Student: How does an antibody grip a mostly helical surface where oily, polar and charged side chains lie close together? Burying hydrocarbon is favorable, but a polar group stripped of water needs a new partner. That is the problem posed by our target, a DUF86 domain-containing protein.

The target sequence is: MSREYNLYLRDILEAIGRINRYTRGMNYEEFLANDLVQGGVIRNLMVIGEAVKLIPEPLKCEHADISWRKIAGMRDILIHAYFGIHNEII

The starting antibody Fv, with heavy and light variable domains, is: VH: EVQLVQSGGGLVKPGGSLRLSCAASGITFSRSIMSWVRQAPGKGLEWVSVIFSGDYINYADSVKGRFTISRDNSKNTLYLQMNSLRAEDTAVYYCARIDLLIFEGPYFDYWGQGTLVTVSS VL: DIQMTQSPSSLSASVGDRVTITCRASQSIGSDLNWYQQKPGKAPKLLIYAASNLQSGVPSRFSGSGSETEFTLTISSLHPDDFATYYCQQDYDLTPWTFGQGTKVEIK

Co-folded model of the target and the binder:
Amino acid sequence: MSREYNLYLRDILEAIGRINRYTRGMNYEEFLANDLVQGGVIRNLMVIGEAVKLIPEPLKCEHADISWRKIAGMRDILIHAYFGIHNEII
Amino acid sequence: EVQLVQSGGGLVKPGGSLRLSCAASGITFSRSIMSWVRQAPGKGLEWVSVIFSGDYINYADSVKGRFTISRDNSKNTLYLQMNSLRAEDTAVYYCARIDLLIFEGPYFDYWGQGTLVTVSS
Amino acid sequence: DIQMTQSPSSLSASVGDRVTITCRASQSIGSDLNWYQQKPGKAPKLLIYAASNLQSGVPSRFSGSGSETEFTLTISSLHPDDFATYYCQQDYDLTPWTFGQGTKVEIK
Repeated sequence: MSREYNLYLRDILEAIGRINRYTRGMNYEEFLANDLVQGGVIRNLMVIGEAVKLIPEPLKCEHADISWRKIAGMRDILIHAYFGIHNEII
Repeated sequence: EVQLVQSGGGLVKPGGSLRLSCAASGITFSRSIMSWVRQAPGKGLEWVSVIFSGDYINYADSVKGRFTISRDNSKNTLYLQMNSLRAEDTAVYYCARIDLLIFEGPYFDYWGQGTLVTVSS
Repeated sequence: DIQMTQSPSSLSASVGDRVTITCRASQSIGSDLNWYQQKPGKAPKLLIYAASNLQSGVPSRFSGSGSETEFTLTISSLHPDDFATYYCQQDYDLTPWTFGQGTKVEIK
């Protein structure tokens, strides 16, 4: 039972790890200027969003070491930034 | 050199309106995260509102529905429209830029000089 | 909202003293805490970000430590320029961001 949800937790942690590597030392202004990083980050944020839906709330409480609110907030900000840029593409 | 130069404060009666302005230089304004923070006389700092480069805008509960943050990228200027003002809105209002490292979190790295708003009968 | 509580609310100290200010969060916030200095009539100035990182241009006598719910700002040897009010601020939530009520550091 909990082993099935460990696969989703692993997917989330791996996606966060990829985003951290892609954005190492990068701020919001630099993200807006880098199309390659944006693409890589957006793909991994979509993985996180789908996997988080499949994790029961009690299991999220057990993993308080994961900042679920910060993940959701940052995902929302970066996705809106990405689509804002591409909606205004030249 | 980064500069945030504020204007637009003053005395207003309860229920009145004011618009604050913050002119930015030395930053890429169109890509910057901008915020308003206020400080009531003799009190601490209170976050008011934030605007990102995209569509993300948010407000403190105490001002939501009454205040509107906006920006004009062609003038490098940030605005705060304050409506339905109350005595408790009396404060020095600061504009500030936020530096946000991805998944690290935001901090206020440059501040304007502050603008006093007094709401009094 | 995450509440930030500073202690003490004020303190008196002499030049050369070691000063310690604490900030406590109402929940665990990891290392998502910043420190600001504000002098009378001036805008706040960032000192410390992410609990322990010194902002560029800030003297090395300032340091930050702590994690989770309890954080400390230390001035190893107080200078005349350090008499000011100090604020902590959490950025664990993307919004709302909240500040401590401040700690005033005064002469004597």

Tutor: All the structures and outcomes we discuss are computed, and none is measured. Binder residues carry H: or L: for the heavy or light chain, and target residues have no prefix. Numbering runs sequentially along each chain. We compare each mutant with the running best, initially the starting design.

Student: Does R to W at position H:31, with I to L at H:33, reduce affinity for the target?

Tutor: Yes, predicted affinity decreases. In CDR-H1, a flexible cation becomes a bulky aromatic and an aliphatic branch shifts. Neither the start nor this mutant can be placed reliably on the target, so contacts cannot explain the drop. We keep the start.

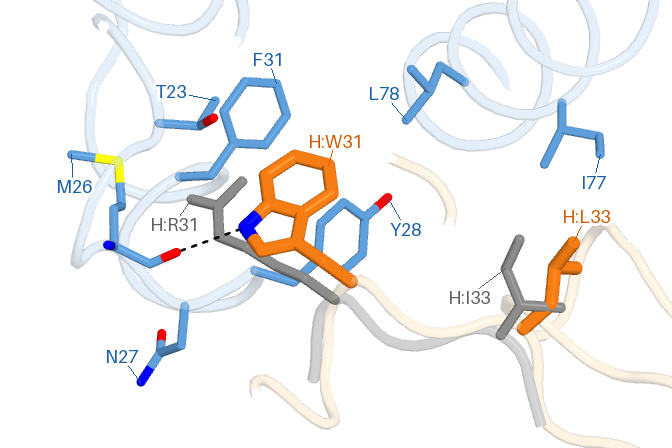
R to W at H:31 and I to L at H:33 near Y28, F31 and I77, with the old binder laid onto the new pose; old side chains are gray, new ones orange and target residues blue. In every panel, a dashed line is a polar contact in that particular model; the description keeps to bonds found in a majority of the models.

Student: Does F to P at position H:52, with S to R at H:53, raise, lower or preserve binding?

Tutor: It preserves predicted binding. CDR-H2 trades an aromatic ring for a backbone constraint and gains a charge, but the pose remains uncertain. Neither substitution is kept.

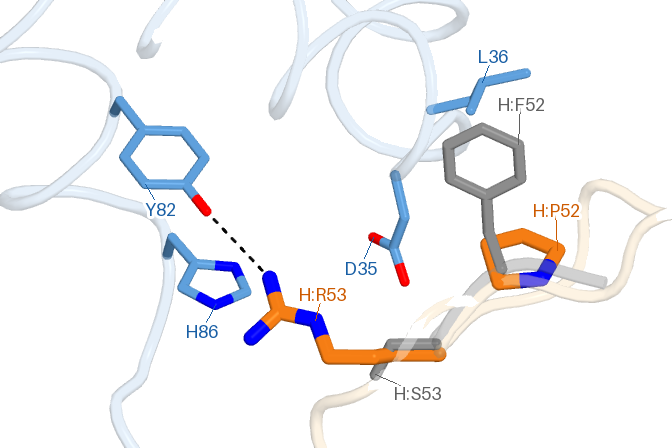
F to P at H:52 and S to R at H:53 near D35, L36 and Y82, with the old binder laid onto the new pose.

Student: If we make I to W at position H:33 and D to Q at H:99, do we lose affinity?

Tutor: Yes, modelled affinity falls. The mutant adds bulk to CDR-H1 and removes a charge from CDR-H3. Without a dependable pose I cannot say which matters, and both are dropped.

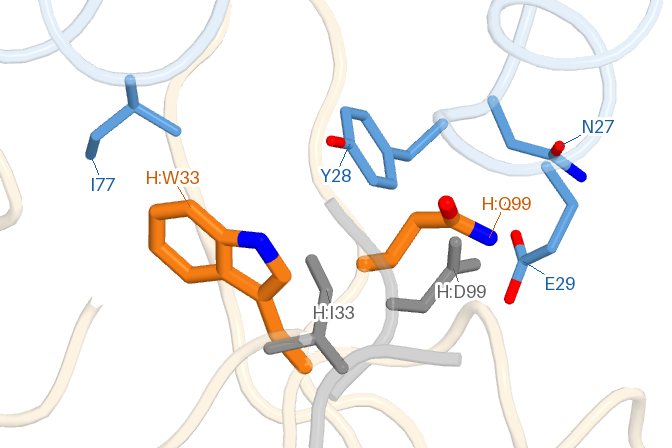
I to W at H:33 and D to Q at H:99, with N27, Y28, E29 and I77.

Student: Tell me whether F to Y at position H:103 gains or loses affinity.

Tutor: It loses affinity in the prediction. The only addition is a hydroxyl on a CDR-H3 ring. That could be costly if buried without a partner, but the pose is too uncertain to tell. Phenylalanine stays.

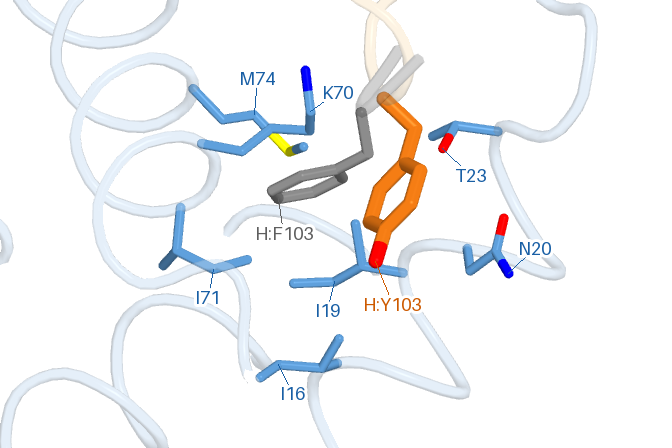
F to Y at H:103, with I19, I71 and M74.

Student: Does I to F at position H:102 reduce affinity?

Tutor: Yes, computed affinity decreases. Both side chains are hydrophobic, so size or shape may matter at this CDR-H3 position, though there are no trustworthy contacts to check. The start remains the running best.

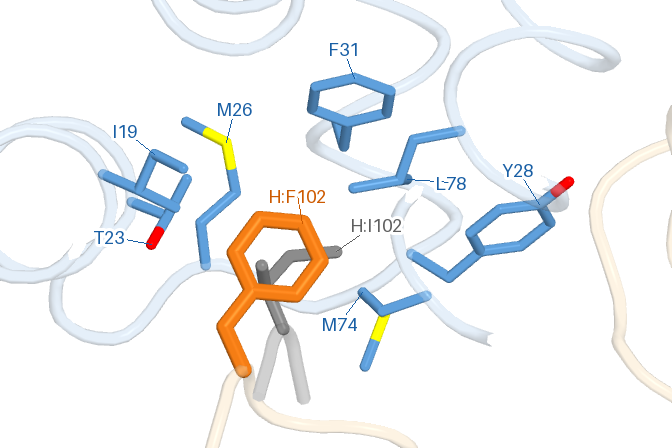
I to F at H:102, with T23, M26, F31 and L78.

Student: Indicate whether L to V at position H:101 raises, lowers or preserves binding.

Tutor: It raises predicted binding greatly. A well-defined pose emerges, with H:V101 of CDR-H3 resting against G25 in a target loop. Valine is shorter than leucine and branches nearer the backbone, which may help the two loops fit together. This mutant becomes the running best.

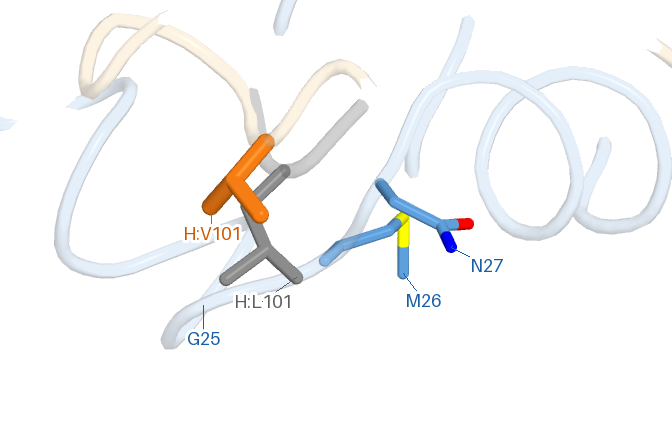
L to V at H:101, with G25, M26 and N27.

Student: If we make D to S at position L:93 and L to P at L:94, do we lose affinity?

Tutor: Yes, predicted affinity falls sharply. In CDR-L3 of the running best, L:D93 forms a salt bridge with R69, while L:L94 lies against K70, G73, M74 and I77. The mutant has no reliable pose. Proline has less reach than leucine and restricts the backbone, a plausible cause, though the pair does not isolate it. We keep neither.

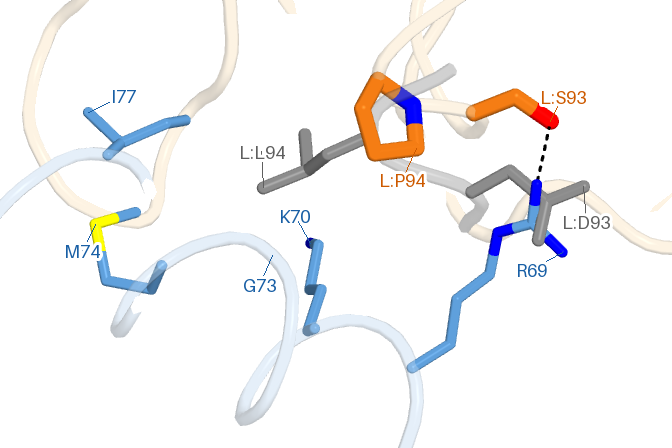
D to S at L:93 and L to P at L:94, with R69, K70, M74 and I77.

Student: Does the mutant with S to R at position H:53 and I to E at H:102 gain or lose affinity?

Tutor: It loses a great deal of computed affinity, and its placement becomes uncertain. Beforehand, H:S53 touches Y28 and makes a backbone hydrogen bond to it. H:I102 contacts T23, N27 and L78, with a main-chain hydrogen bond to M26. A carboxylate may be costly beside L78, and arginine may crowd Y28. Both substitutions are discarded.

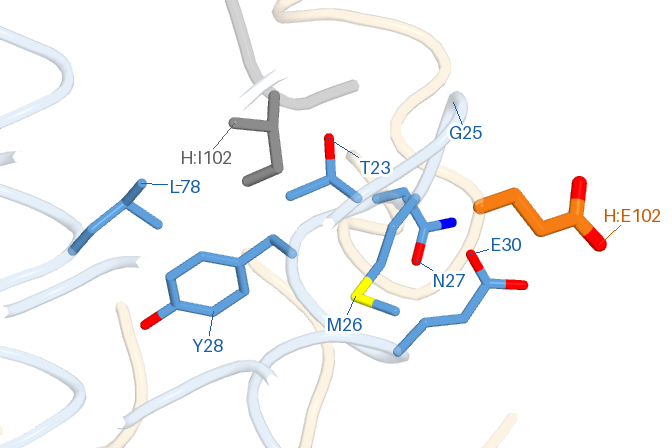
I to E at H:102 near T23, M26 and L78, with the mutant laid onto the earlier design's pose.

Student: Does S to V at position H:53, with D to S at L:93, reduce affinity?

Tutor: No, predicted affinity increases. H:V53 keeps the backbone hydrogen bond and packing with Y28 and also reaches L32, A81 and I85, a nonpolar patch suited to its methyl groups. L:S93 replaces the salt bridge to R69 with a hydrogen bond. Elsewhere, H:Y56 gains contact with D76 and H:L100 with I77, while H:F52 leaves Y28 and L:D32 loses its hydrogen bond to S67.

The valine is a likely contributor, but the substitutions come together, and both enter the running best. Since serine is acceptable at L:93 here, suspicion grows around the earlier proline at L:94.

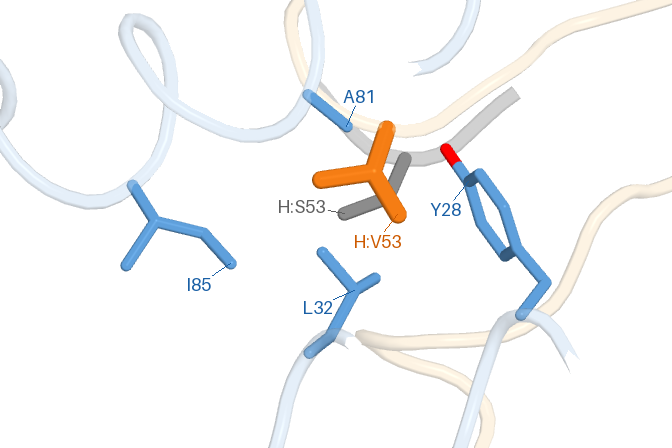
S to V at H:53, with Y28, L32, A81 and I85.

Student: Take V to I at position H:101, Y to L at L:92 and S to F at L:93. Is binding raised, lowered or preserved?

Tutor: It is preserved in the model. H:I101 sits on G25 as valine does. L:Y92 lies against S67 and R69, whereas leucine only grazes R69. L:F93 gives up the hydrogen bond to R69 for packing against K70 and M74. H:F52 regains Y28, and L:D91 loses its salt bridge to K70. Gains and losses may cancel, and the running best is unchanged.

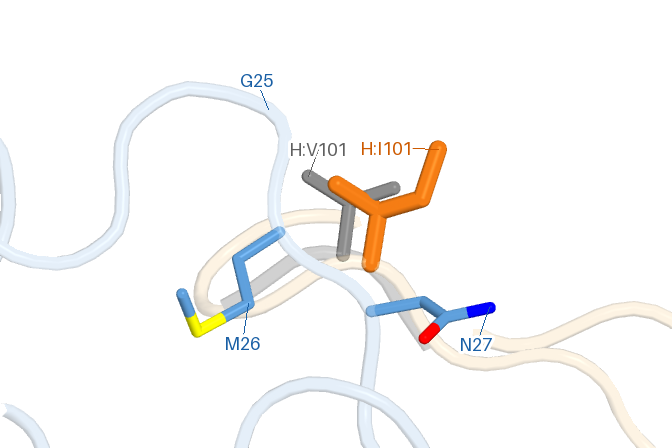
V to I at H:101, with G25, M26 and N27.

Student: If we make I to N at position H:33, F to L at H:52 and S to P at L:93, do we lose affinity?

Tutor: Yes, expected affinity falls steeply, and no clear pose remains. In the running best, H:I33 touches Y28, H:F52 touches I77 and L:S93 hydrogen-bonds to R69. Asparagine adds polarity, leucine removes a flat ring and proline lacks the hydroxyl. Any could be responsible, and none is kept.

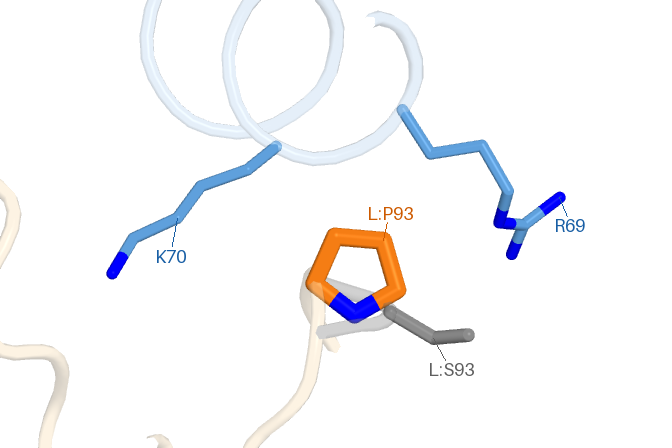
S to P at L:93, with R69 and K70.

Student: Tell me whether V to L at position H:101 gains or loses affinity.

Tutor: It loses predicted affinity. Leucine contacts N27 instead of G25, and neighboring H:L100 loses touch with I77. Valine does better and isoleucine is tolerated in a combined mutant, so I infer that branching at the beta carbon suits this position. Valine stays.

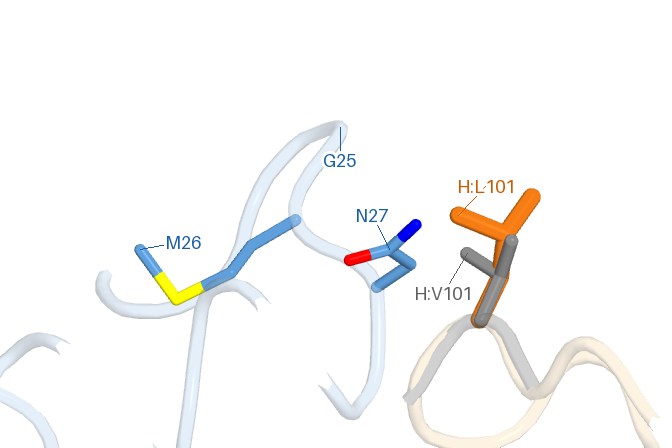
V to L at H:101, with G25, M26 and N27.

Student: Does L to K at position L:94 reduce affinity?

Tutor: Yes, modelled affinity decreases greatly, and the pose is no longer dependable. Leucine fits against K70, G73, M74 and I77. Lysine would bring a positive charge onto a largely nonpolar patch beside another lysine, which probably explains the loss. We retain leucine.

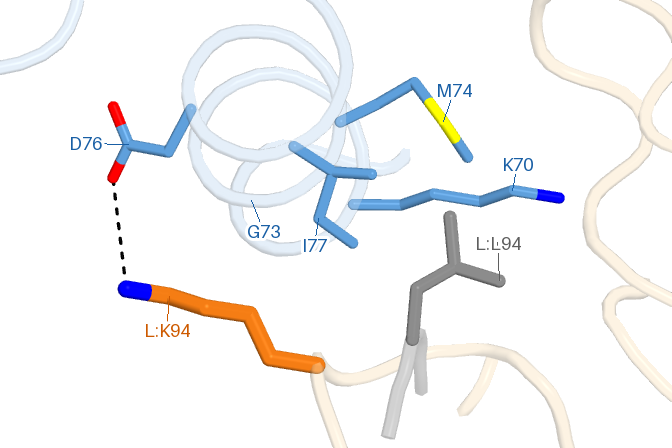
L to K at L:94, with K70, G73, M74 and I77.

Student: Does G to A at position H:105 raise, lower or preserve binding?

Tutor: It preserves computed binding. Either residue only brushes K70. With the added methyl, H:I102 reaches F31, but H:L100 loses I77, and K70 loses both its backbone hydrogen bond with H:E104 and its packing with L:D32. The substitution is not adopted here.

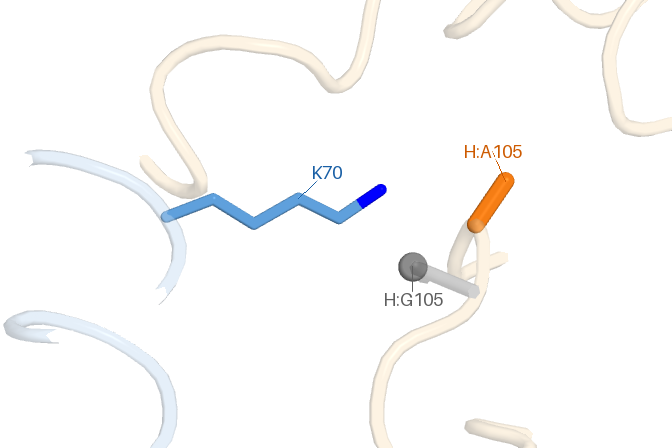
G to A at H:105, with K70.

Student: If we make Y to L at position H:56 and L to E at H:100, do we lose affinity?

Tutor: Yes, predicted affinity falls a long way, leaving no convincing pose. H:Y56 normally spreads over D76, I77 and H80. H:L100 nestles among Y28, M74 and I77 and shares a main-chain hydrogen bond with Y28. Burying glutamate there is likely expensive, though losing the tyrosine ring may also count. Both substitutions are dropped.

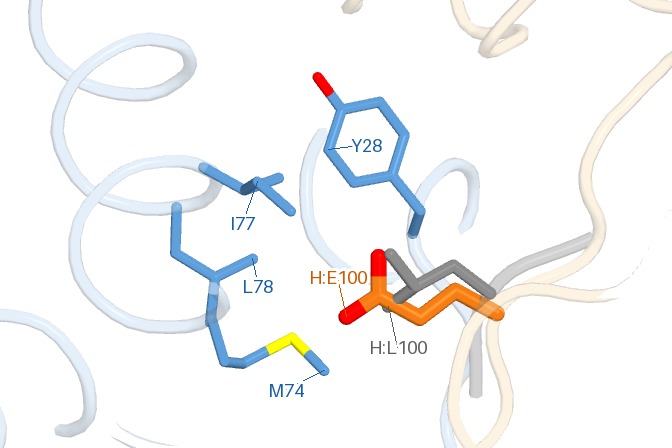
L to E at H:100 near Y28, M74 and I77, with the mutant laid onto the earlier design's pose.

Student: Tell me whether D to Y at position H:99, with P to I at H:106, gains or loses affinity.

Tutor: Neither; modelled affinity is about unchanged. Tyrosine hydrogen-bonds to N27 as aspartate does and also packs against it. Neither residue at H:106 holds a steady target contact, while H:I102 picks up F31. These added contacts bring no clear benefit, so the running best stands.

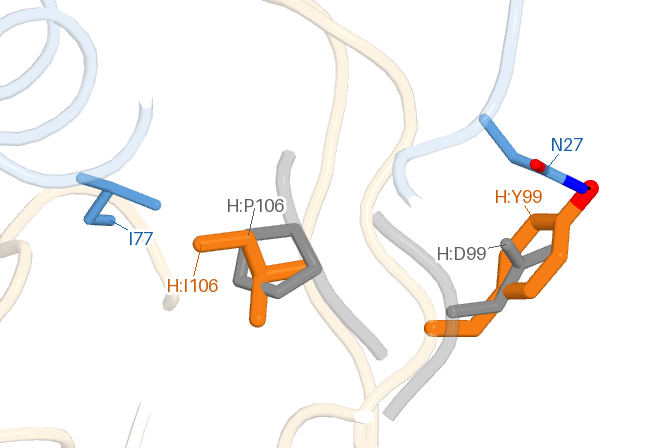
D to Y at H:99 and P to I at H:106, with N27 and I77.

Student: Does combining D to Y at position H:99, G to A at H:105 and P to I at H:106 reduce affinity?

Tutor: No, predicted affinity increases, and all three are carried forward. H:Y99 again adds packing to the hydrogen bond with N27. H:A105 has no steady contact where glycine brushes K70, and H:I106, unlike proline, just reaches M74. H:I102 gains F31, and L:T95 gains a backbone hydrogen bond to R69. Meanwhile H:R31 leaves E29, and K70 loses its backbone hydrogen bond with H:E104 and salt bridge with L:D91.

The contacts do not readily explain why two neutral changes help together. Replacing both glycine and proline may let CDR-H3 settle into a more suitable shape.

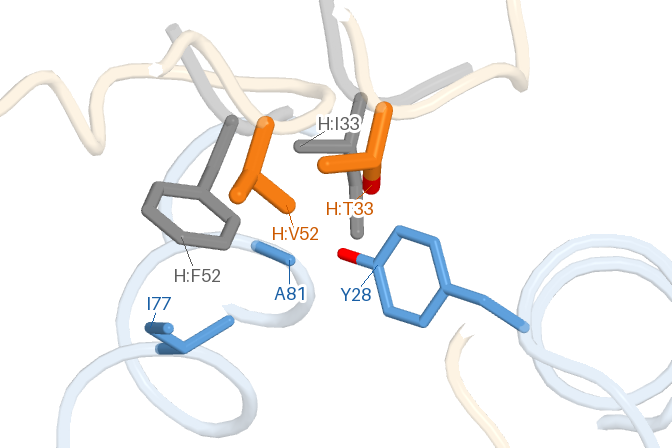
Tutor: I must correct the order there, because one mutant belongs before that combination.



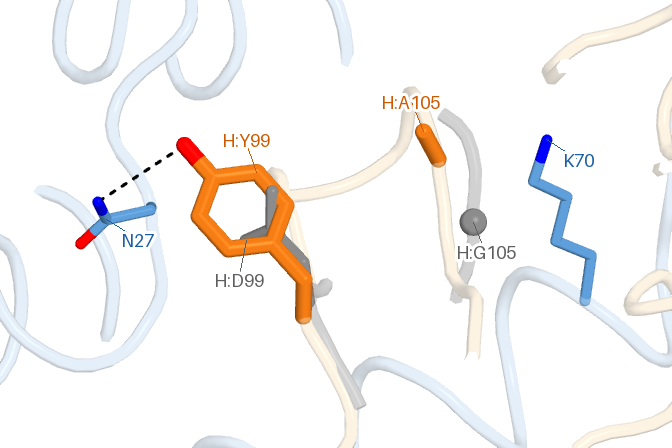

VH: EVQLVQSGGGLVKPGGSLRLSCAASGITFSRSIMSWVRQAPGKGLEWVSVIFVGDYINYADSVKGRFTISRDNSKNTLYLQMNSLRAEDTAVYYCARIYLVIFEAIYFDYWGQGTLVTVSS VL: DIQMTQSPSSLSASVGDRVTITCRASQSIGSDLNWYQQKPGKAPKLLIYAASNLQSGVPSRFSGSGSETEFTLTISSLHPDDFATYYCQQDYSLTPWTFGQGTKVEIK



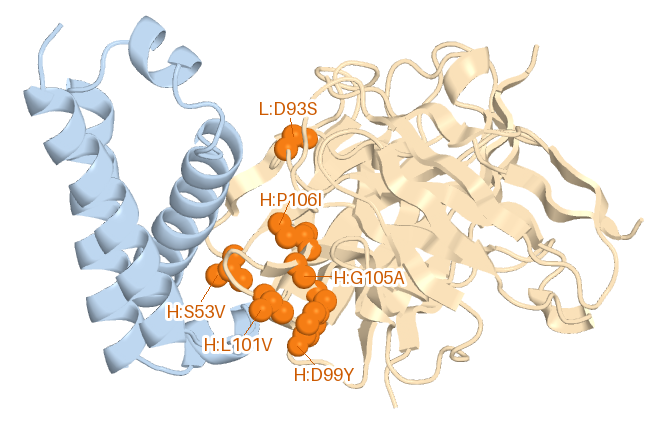